# A two-helix minibinder against a Penicillium Srp40 C-terminal domain-containing protein

Target sequence: MPKKGTNNEAMKAQTAARKAQQAAAGQPHWYTNNTVLTREENKISQATVQNQLREAPGPNQTTKTGYPHKYYNEDLGPDGRPLFRVRTNSSTTSYREYPVMSTGNTYNFDKKPKARPGPFRAITNQNKTFKGVISHDGKDGNANAGFFHRATEHRT

Starting binder sequence: MKPTVEDYQRQFQTIEQEFRELMARLAAQGGSPEQFRRAGRQARRAMTQASDDYEQFLQEQAQ

Folding the sequences together gives this model.
């Protein structure tokens, strides 16, 4: 008897490949600070984020800078809600944050003294699955200023 | 660029202003007690990080 499940898996794989090709062929996702858009250090492309995450240590590795480390999801958005999904079961989500550098090389995670992390963080789950980018809102262009917010996402 | 004492003063002021604005938005929305508590923890975390950075800066300046 023919295996119906194999046909469905092929269709799902084709759909996933088509979506990936459309994303690659369409346009880059860019992230910016919410309030300062005038400099290259205040934006970062999705491709740069993904490339730097690929080079990052595992989400549970101990490093000289302490990055990556747990992100407790305690920052609130304008609506008063956490920036990422909250689960009532403490075992279901454990976020990590890792600096992603808008200029220069990938964050030097194993350096003393600790490299300054800049304004952008990539947020992943405990399995290094990408969840989003947050940034200091830097109202005066200060990369160390203020609360973290979701970085503004741009398509094209 | 090297930070200055004035940069840290602005950072603390920015955190205070962001906290006040968040509290005002929560009050206007009828925010729950849990949302107010999270806002407080967010502000304390930001202030602690800024204070630790400032103390490190002062130690570096004393060298």
């Amino acid at each position: 008897m023919p295996k119906k499940g194999t046909n469905n898996e092929a269709m799902k794989a084709q759909t996933a490949a088509r979506k990936a090709q459309q994303a690659a062929a369409g346009q880059p996702h860019w992230y910016t600070n919410n309030t300062v858009l005038t400099r290259e250090e205040n934006k970062i492309s999705q491709a740069t984020v993904q490339n730097q995450l690929r080079e990052a240590p595992g989400p549970n590795q101990t490093t000289k800078t302490g990055y990556p480390h747990k992100y407790y999801n305690e920052d609130l958005g304008p609506d008063g809600r956490p920036l990422f999904r909250v689960r009532t079961n403490s075992s279901t989500t454990s976020y990590r944050e890792y600096p992603v550098m808008s200029t220069g090389n990938t964050y030097n995670f194993d350096k003393k003294p600790k490299a300054r992390p800049g304004p952008f963080r990539a947020i992943t789950n405990q399995n290094k699955t990408f969840k989003g980018v947050i940034s200091h809102d830097g109202k005066d262009g200060n990369a160390n200023a203020g609360f973290f917010h979701r970085a503004t996402e741009h398509r094209t | 660029m090297k930070p200055t004492v004035e940069d840290y003063q602005r950072q603390f002021q920015t955190i205070e202003q962001e906290f006040r604005e968040l509290m005002a938005r929560l009050a206007a929305q009828g925010g729950s007690p849990e949302q107010f508590r999270r806002a407080g923890r967010q502000a304390r975390r930001a202030m602690t990080q800024a204070s630790d950075d400032y103390e490190q800066f002062l130690q570096e300046q004393a060298q």

The target is an Srp40 C-terminal domain-containing protein from Penicillium, and the sequence shown may be one domain of it. The 63-residue binder sits against target loops, chiefly the acidic stretch N73–G80 and the segment N144–F147. Mutations are always in the binder, and residues numbered above 63 are always the target's.

All structures and binding outcomes here are computed, and none come from experiment. Each variant is built on the running best and compared with it.

## Contacts with target F147 and the acidic loop

The first variant combines Y8F and A43K. Y8, in helix 1, grazes target R116, while A43, in helix 2, packs against target F147. With both installed, the design is predicted to be an inferior binder, and the starting design stays. The variant has no reliable bound pose, so the contacts cannot show whether the missing hydroxyl, the added lysine or their combination is responsible.

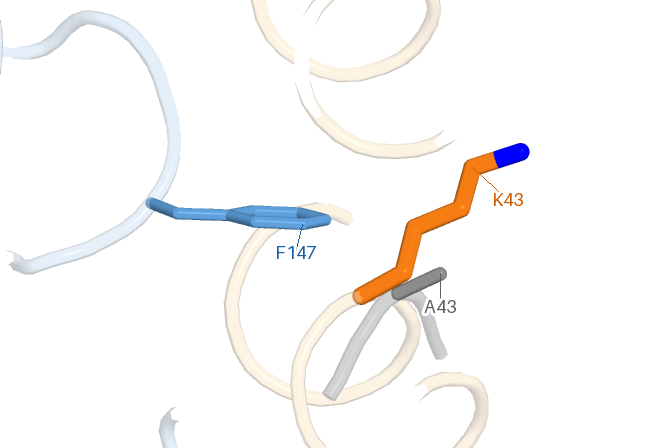
A43K beside target F147, with the variant laid onto the earlier design's pose; in close-ups the old side chain is gray, the new one orange and target residues blue. Here and below, any dashes link polar atoms that lie close in one sampled model; some don't hold up in repeat predictions, and the text doesn't count them.

I15A and Q42A shorten a side chain on each helix. I15 only brushes target G146 and F147, whereas Q42 packs against D75, L76 and F147 and hydrogen-bonds to the L76 backbone. Introduced into the running best, the pair produces a predicted gain in binding, and both are carried forward. A15 remains marginal, A42 packs against target E74 and F147, and binder A46 now reaches G146. Smaller side chains may let the helices settle closer to the loops, outweighing the lost hydrogen bond.

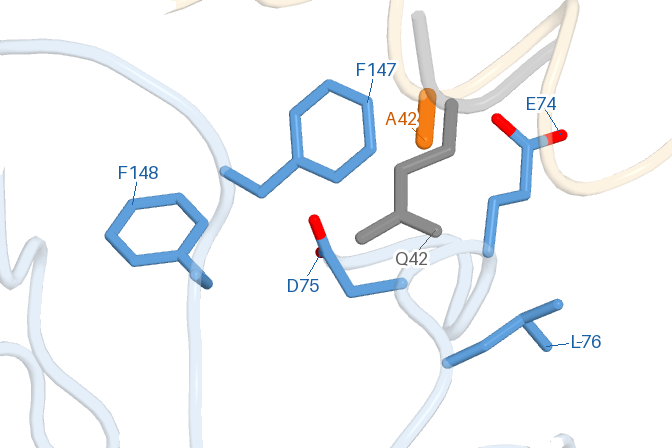
Q42A with target E74, D75, L76, F147 and F148.

Under evaluation next are R25K and R41K. R25, in helix 1, lightly contacts target G77 and P78, and R41, in helix 2, packs against E74 and forms a salt bridge with it. The result is predicted to bind far more loosely than the running best. No dependable pose emerges. Charge is conserved, so arginine's reach or its broad hydrogen-bonding head may matter at one or both positions.

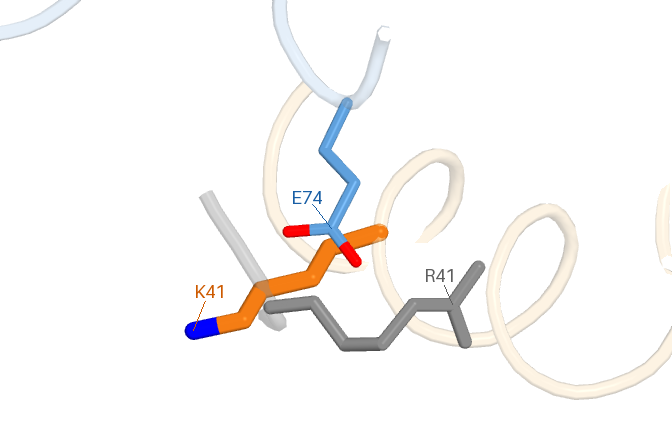
R41K with target E74.

T14I and A42K replace a helix 1 threonine lying against target A145 and the alanine against E74 and F147. Together they are a large predicted loss for binding. The model cannot place this variant with confidence. Lysine might seem suited to an acidic loop, but position 42 may lack room for it, and T14I could also contribute.

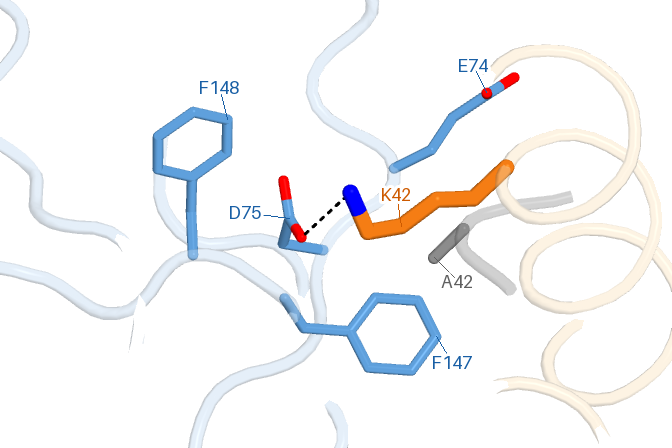
A42K with target E74, D75, F147 and F148.

Q11H alters a helix 1 residue that hydrogen-bonds to the target N144 backbone and packs against A145. Alongside it, A42Q restores glutamine where alanine meets E74 and F147. The model says the pair weakens the interface, and neither is retained. H11 hydrogen-bonds to N142 and packs against it and A145, while Q42 touches D75 and F147 and recovers its bond to the L76 backbone. Binder R45 gains contacts with target Y71 and E97, and Q49 with F148, but R38 loses P82 and A46 loses G146. The longer residue at 42 may shift helix 2 into a less favorable seat.

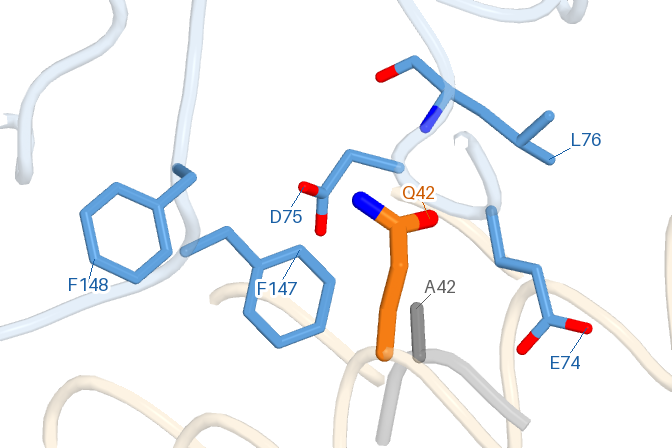
A42Q with target E74, D75, L76, F147 and F148.

L22F enlarges a helix 1 residue resting on target L76 and F147. Its partner R38Q replaces a helix 2 arginine that hydrogen-bonds to the N73 backbone and packs against L76 and P82. Predicted binding deteriorates sharply after these mutations. No trustworthy pose remains, and either crowding at 22 or the loss of a long, positive side chain at 38 could be the cause.

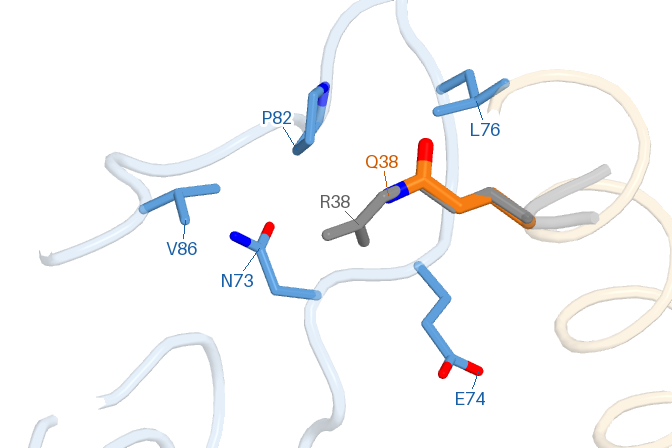
R38Q with target N73, E74, L76, P82 and V86.

## The segment around target N144–F147

Q11H, again replacing the glutamine that contacts target N144 and A145, is now paired with R37L, at a helix 2 position without stable target contact. With these installed, the design is expected to be a superior binder, and it becomes the running best. H11 packs against N144 and A145 without the backbone hydrogen bond, L37 stays off the target, and binder R38 gains a salt bridge with E74. Leucine may act indirectly on its neighbor R38, though the two mutations cannot be separated. Histidine is evidently acceptable at 11, which casts suspicion on A42Q in the earlier pairing.

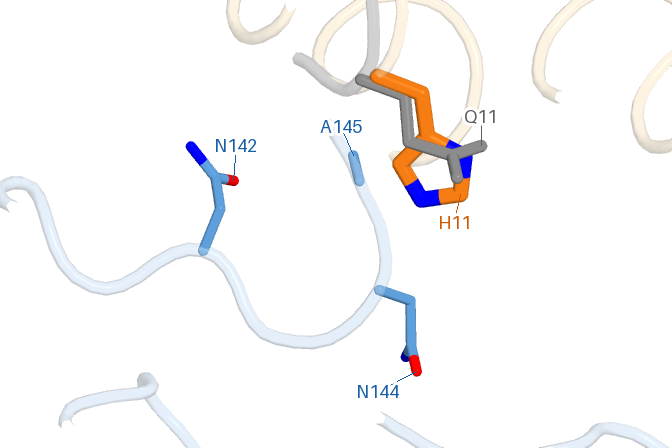
Q11H with target N142, N144 and A145.

F19Y and A46S each add a hydroxyl. F19, in helix 1, packs against target F147, and A46, in helix 2, against G146 and F147. Introduced into the running best, they produce a modelled loss in binding. Both new residues still touch F147, but S46 loses G146, and the salt bridge to E74 passes from binder R38 to R45. Polar groups probably suit this nonpolar contact poorly.

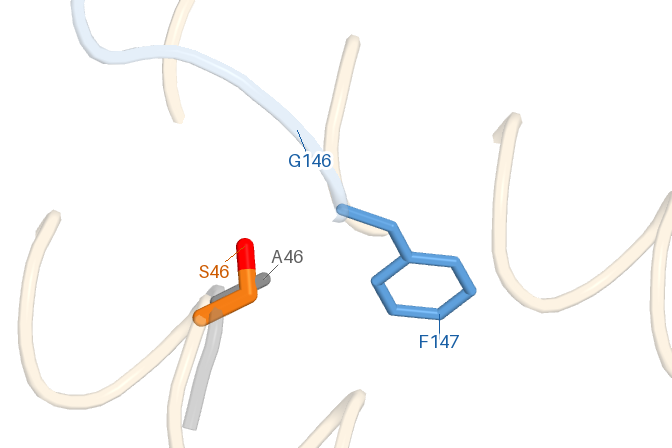
A46S with target G146 and F147.

The next variant joins F19Y with L22F, changing helix 1 residues that both contact target F147, with L22 also touching L76. It is predicted to be a much looser binder than the running best. Its pose is unresolved. Both variants containing L22F lose their pose, whereas F19Y keeps one alongside A46S, so excess bulk at 22 is the likelier cause.

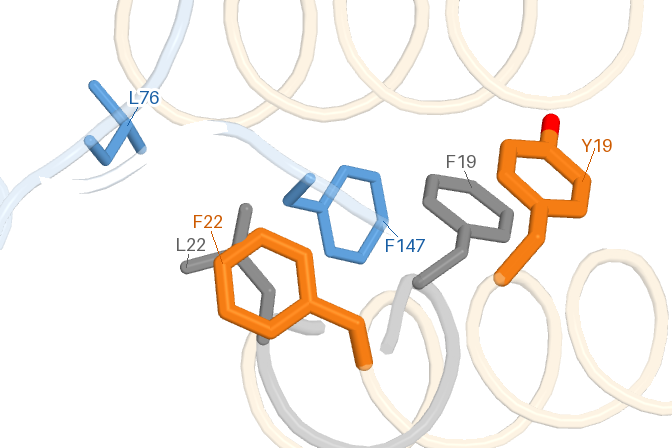
L22F and F19Y with target L76 and F147.

R45Y and A46F put aromatic rings into helix 2, where R45 lies against target Y72 and A46 against G146 and F147. The pair is a major loss for computed binding. No convincing complex forms in the model. A ring may not fit where alanine approaches the target's glycine, and R45Y also removes a positive charge near the acidic loop.

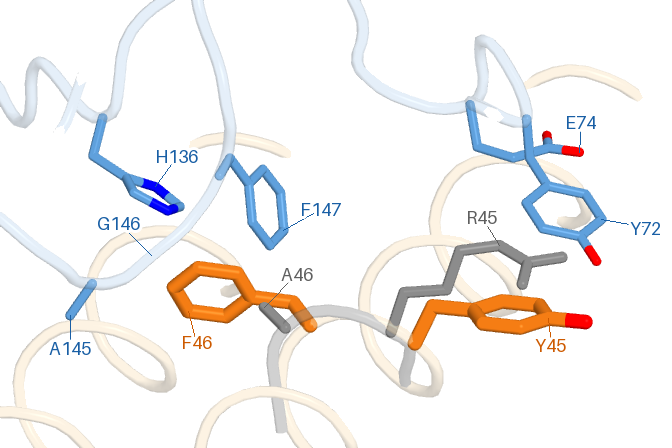
R45Y and A46F, laid onto the earlier design's pose, with target Y72, E74, H136, A145, G146 and F147.

A43K returns, replacing the alanine against target F147, this time with D52E at a helix 2 position that has no lasting target contact. The model says the pair greatly strengthens the interface, and both join the running best. K43 packs against F147, presumably through its hydrocarbon stem, and E52 stays clear of the target. Binder R45 leaves Y72 to form a salt bridge with D75, hydrogen-bond to the G146 backbone and pack against F148, while binder D53 loses a salt bridge with K114. By linking the two loops, R45 may account for the gain, although which mutation moves it is unclear. The different result for A43K in the first variant may reflect Y8F or the changes adopted since.

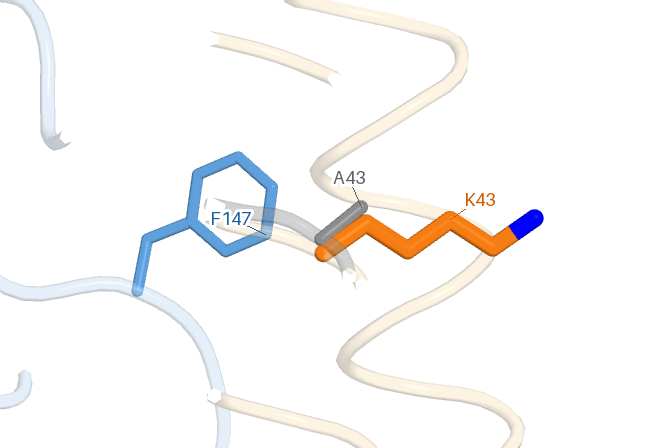
A43K with target F147.

E18H changes a helix 1 residue that packs against target G146 and F147 and hydrogen-bonds to the F147 backbone. A42M accompanies it, lengthening the alanine against E74 and F147. Modelled binding deteriorates severely. H18 keeps the old contacts and adds D137, and M42 adds D75 and L76. However, binder R38 loses its E74 salt bridge and P82 contact, and R45 loses its bond to G146. The added bulk may gain local contacts at the cost of displacing these arginines.

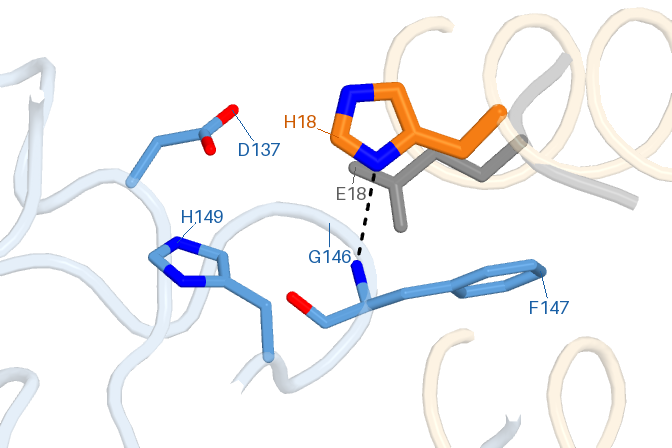
E18H with target D137, G146, F147 and H149.

## Charged side chains and their neighbors

A15V enlarges a residue that just reaches target F147, and D53K reverses the charge of a helix 2 residue hydrogen-bonded to N144. With both installed, the design is predicted to be a far inferior binder. It cannot be placed reliably. Lysine cannot accept a hydrogen bond as aspartate does and may be repelled by target K114, while valine is less favorable than alanine in a helix.

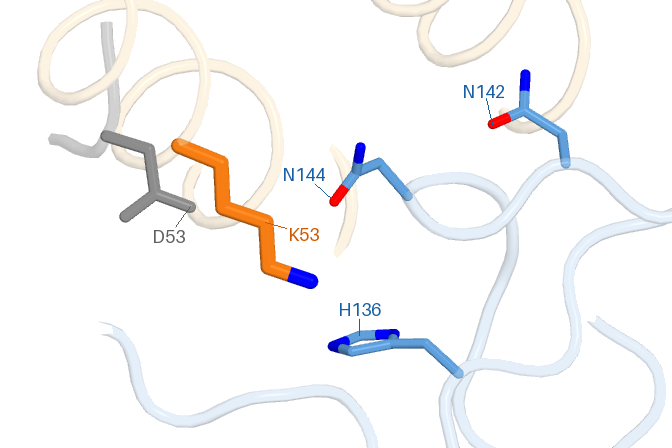
D53K with target H136, N142 and N144.

R38V and R45K replace arginines in helix 2. R38 contacts the target N73 backbone, E74, L76 and P82, and R45 contacts D75, the G146 backbone and F148. Introduced into the running best, they produce a large predicted loss in binding. There is no credible pose to inspect. Valine offers neither charge nor polar bonds, and lysine may be unable to span both loops as arginine does.

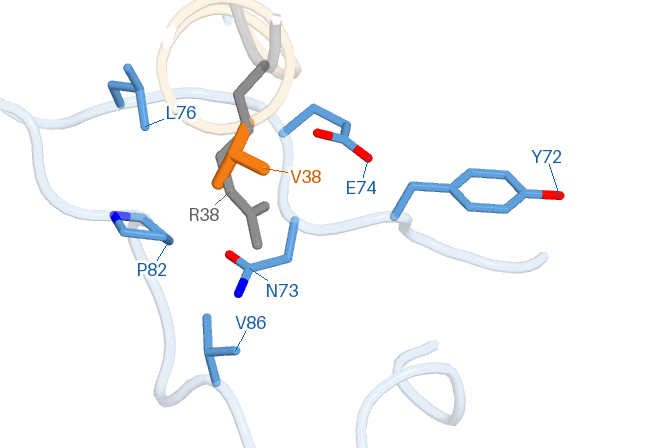
R38V, laid onto the earlier design's pose, with target Y72, N73, E74, L76, P82 and V86.

F19L and R41P are evaluated together, removing the ring against target F147 and the arginine salt-bridged to E74. The resulting design is expected to bind much more loosely than the running best. Its placement is uncertain. Proline probably disrupts helix 2 besides deleting the salt bridge, so little can be concluded about leucine at 19.

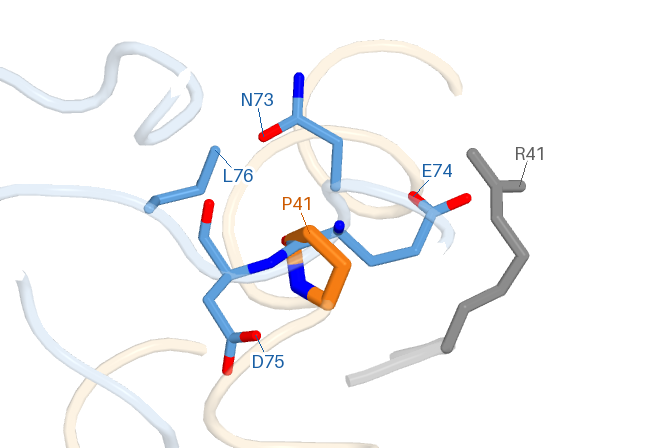
R41P, laid onto the earlier design's pose, with target N73, E74, D75 and L76.

E18D shortens the glutamate against target G146 and F147, while F57Y adds a hydroxyl to a helix 2 ring that skims R116. The combination is a predicted loss for binding. D18 keeps its F147 packing and backbone bond and forms a salt bridge with K139, but loses G146, and Y57 makes no persistent contact. Binder R45 returns to Y72, giving up D75, G146 and F148. The new salt bridge apparently does not compensate for that rearrangement.

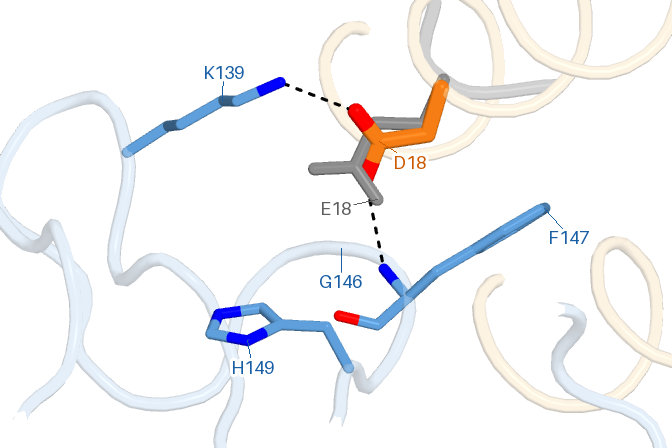
E18D with target K139, G146, F147 and H149.

R41Q and A42H alter adjacent residues, the arginine paired with target E74 and the alanine against E74 and F147. The model says they greatly weaken the interface, and the running best stands. No well-defined pose is found. Losing the charge at 41 and crowding position 42 are both plausible causes.

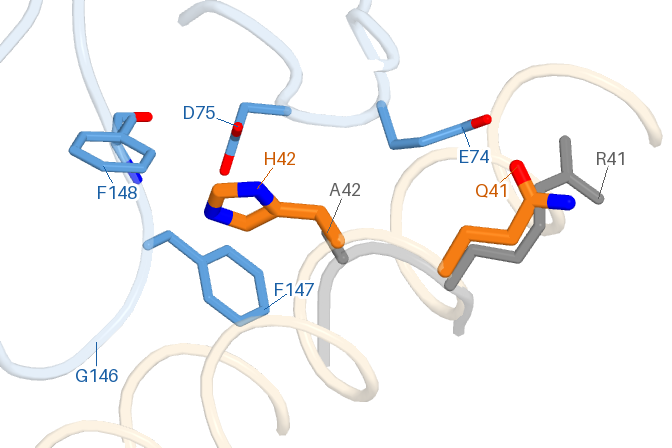
A42H and R41Q, laid onto the earlier design's pose, with target E74, D75, G146, F147 and F148.

## The complete interface

The overall best design carries Q11H, I15A, R37L, Q42A, A43K and D52E. It is predicted to bind far better than the starting design, with a confidently modelled interface.

Final binder sequence: MKPTVEDYQRHFQTAEQEFRELMARLAAQGGSPEQFLRAGRAKRRAMTQASEDYEQFLQEQAQ

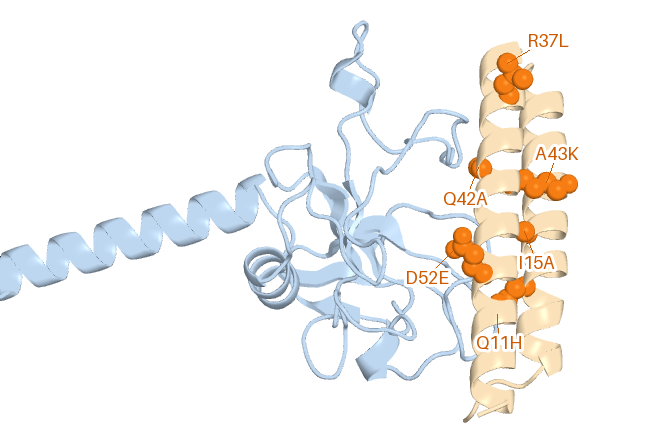
The final complex, with the target pale blue, the binder pale orange and side chains that differ from the start shown as orange spheres.

Because the mutations come in pairs, preferences at single positions are inferences. The predictions favor enclosing target F147 with binder F19, L22, A42, K43 and A46, while E18 hydrogen-bonds to its backbone. They also favor arginines along the acidic loop, with R38 and R41 engaging target E74, and R45 linking D75 to G146 and F148.

Around this core, binder L22, L26 and Q35 cover target L76, and R25, Q29 and Q35 hydrogen-bond to the loop backbone at G77, P78 and G80. On the other flank, binder H11 packs against target N142 and A145, D53 bonds to N144, Q56 meets P113 and K114, and Y8 and E60 engage R116. Several of these positions remain untested.

The predictions favor alanine at 15, 42 and 46, leucine over phenylalanine at 22, and glutamate at 18. They argue against larger residues at 42, added hydroxyls at 19 and 46, a positive charge at 53, proline within helix 2, and replacing the interface arginines, even with lysine. New contacts appear to offer little if they pull R38 or R45 away from their target partners.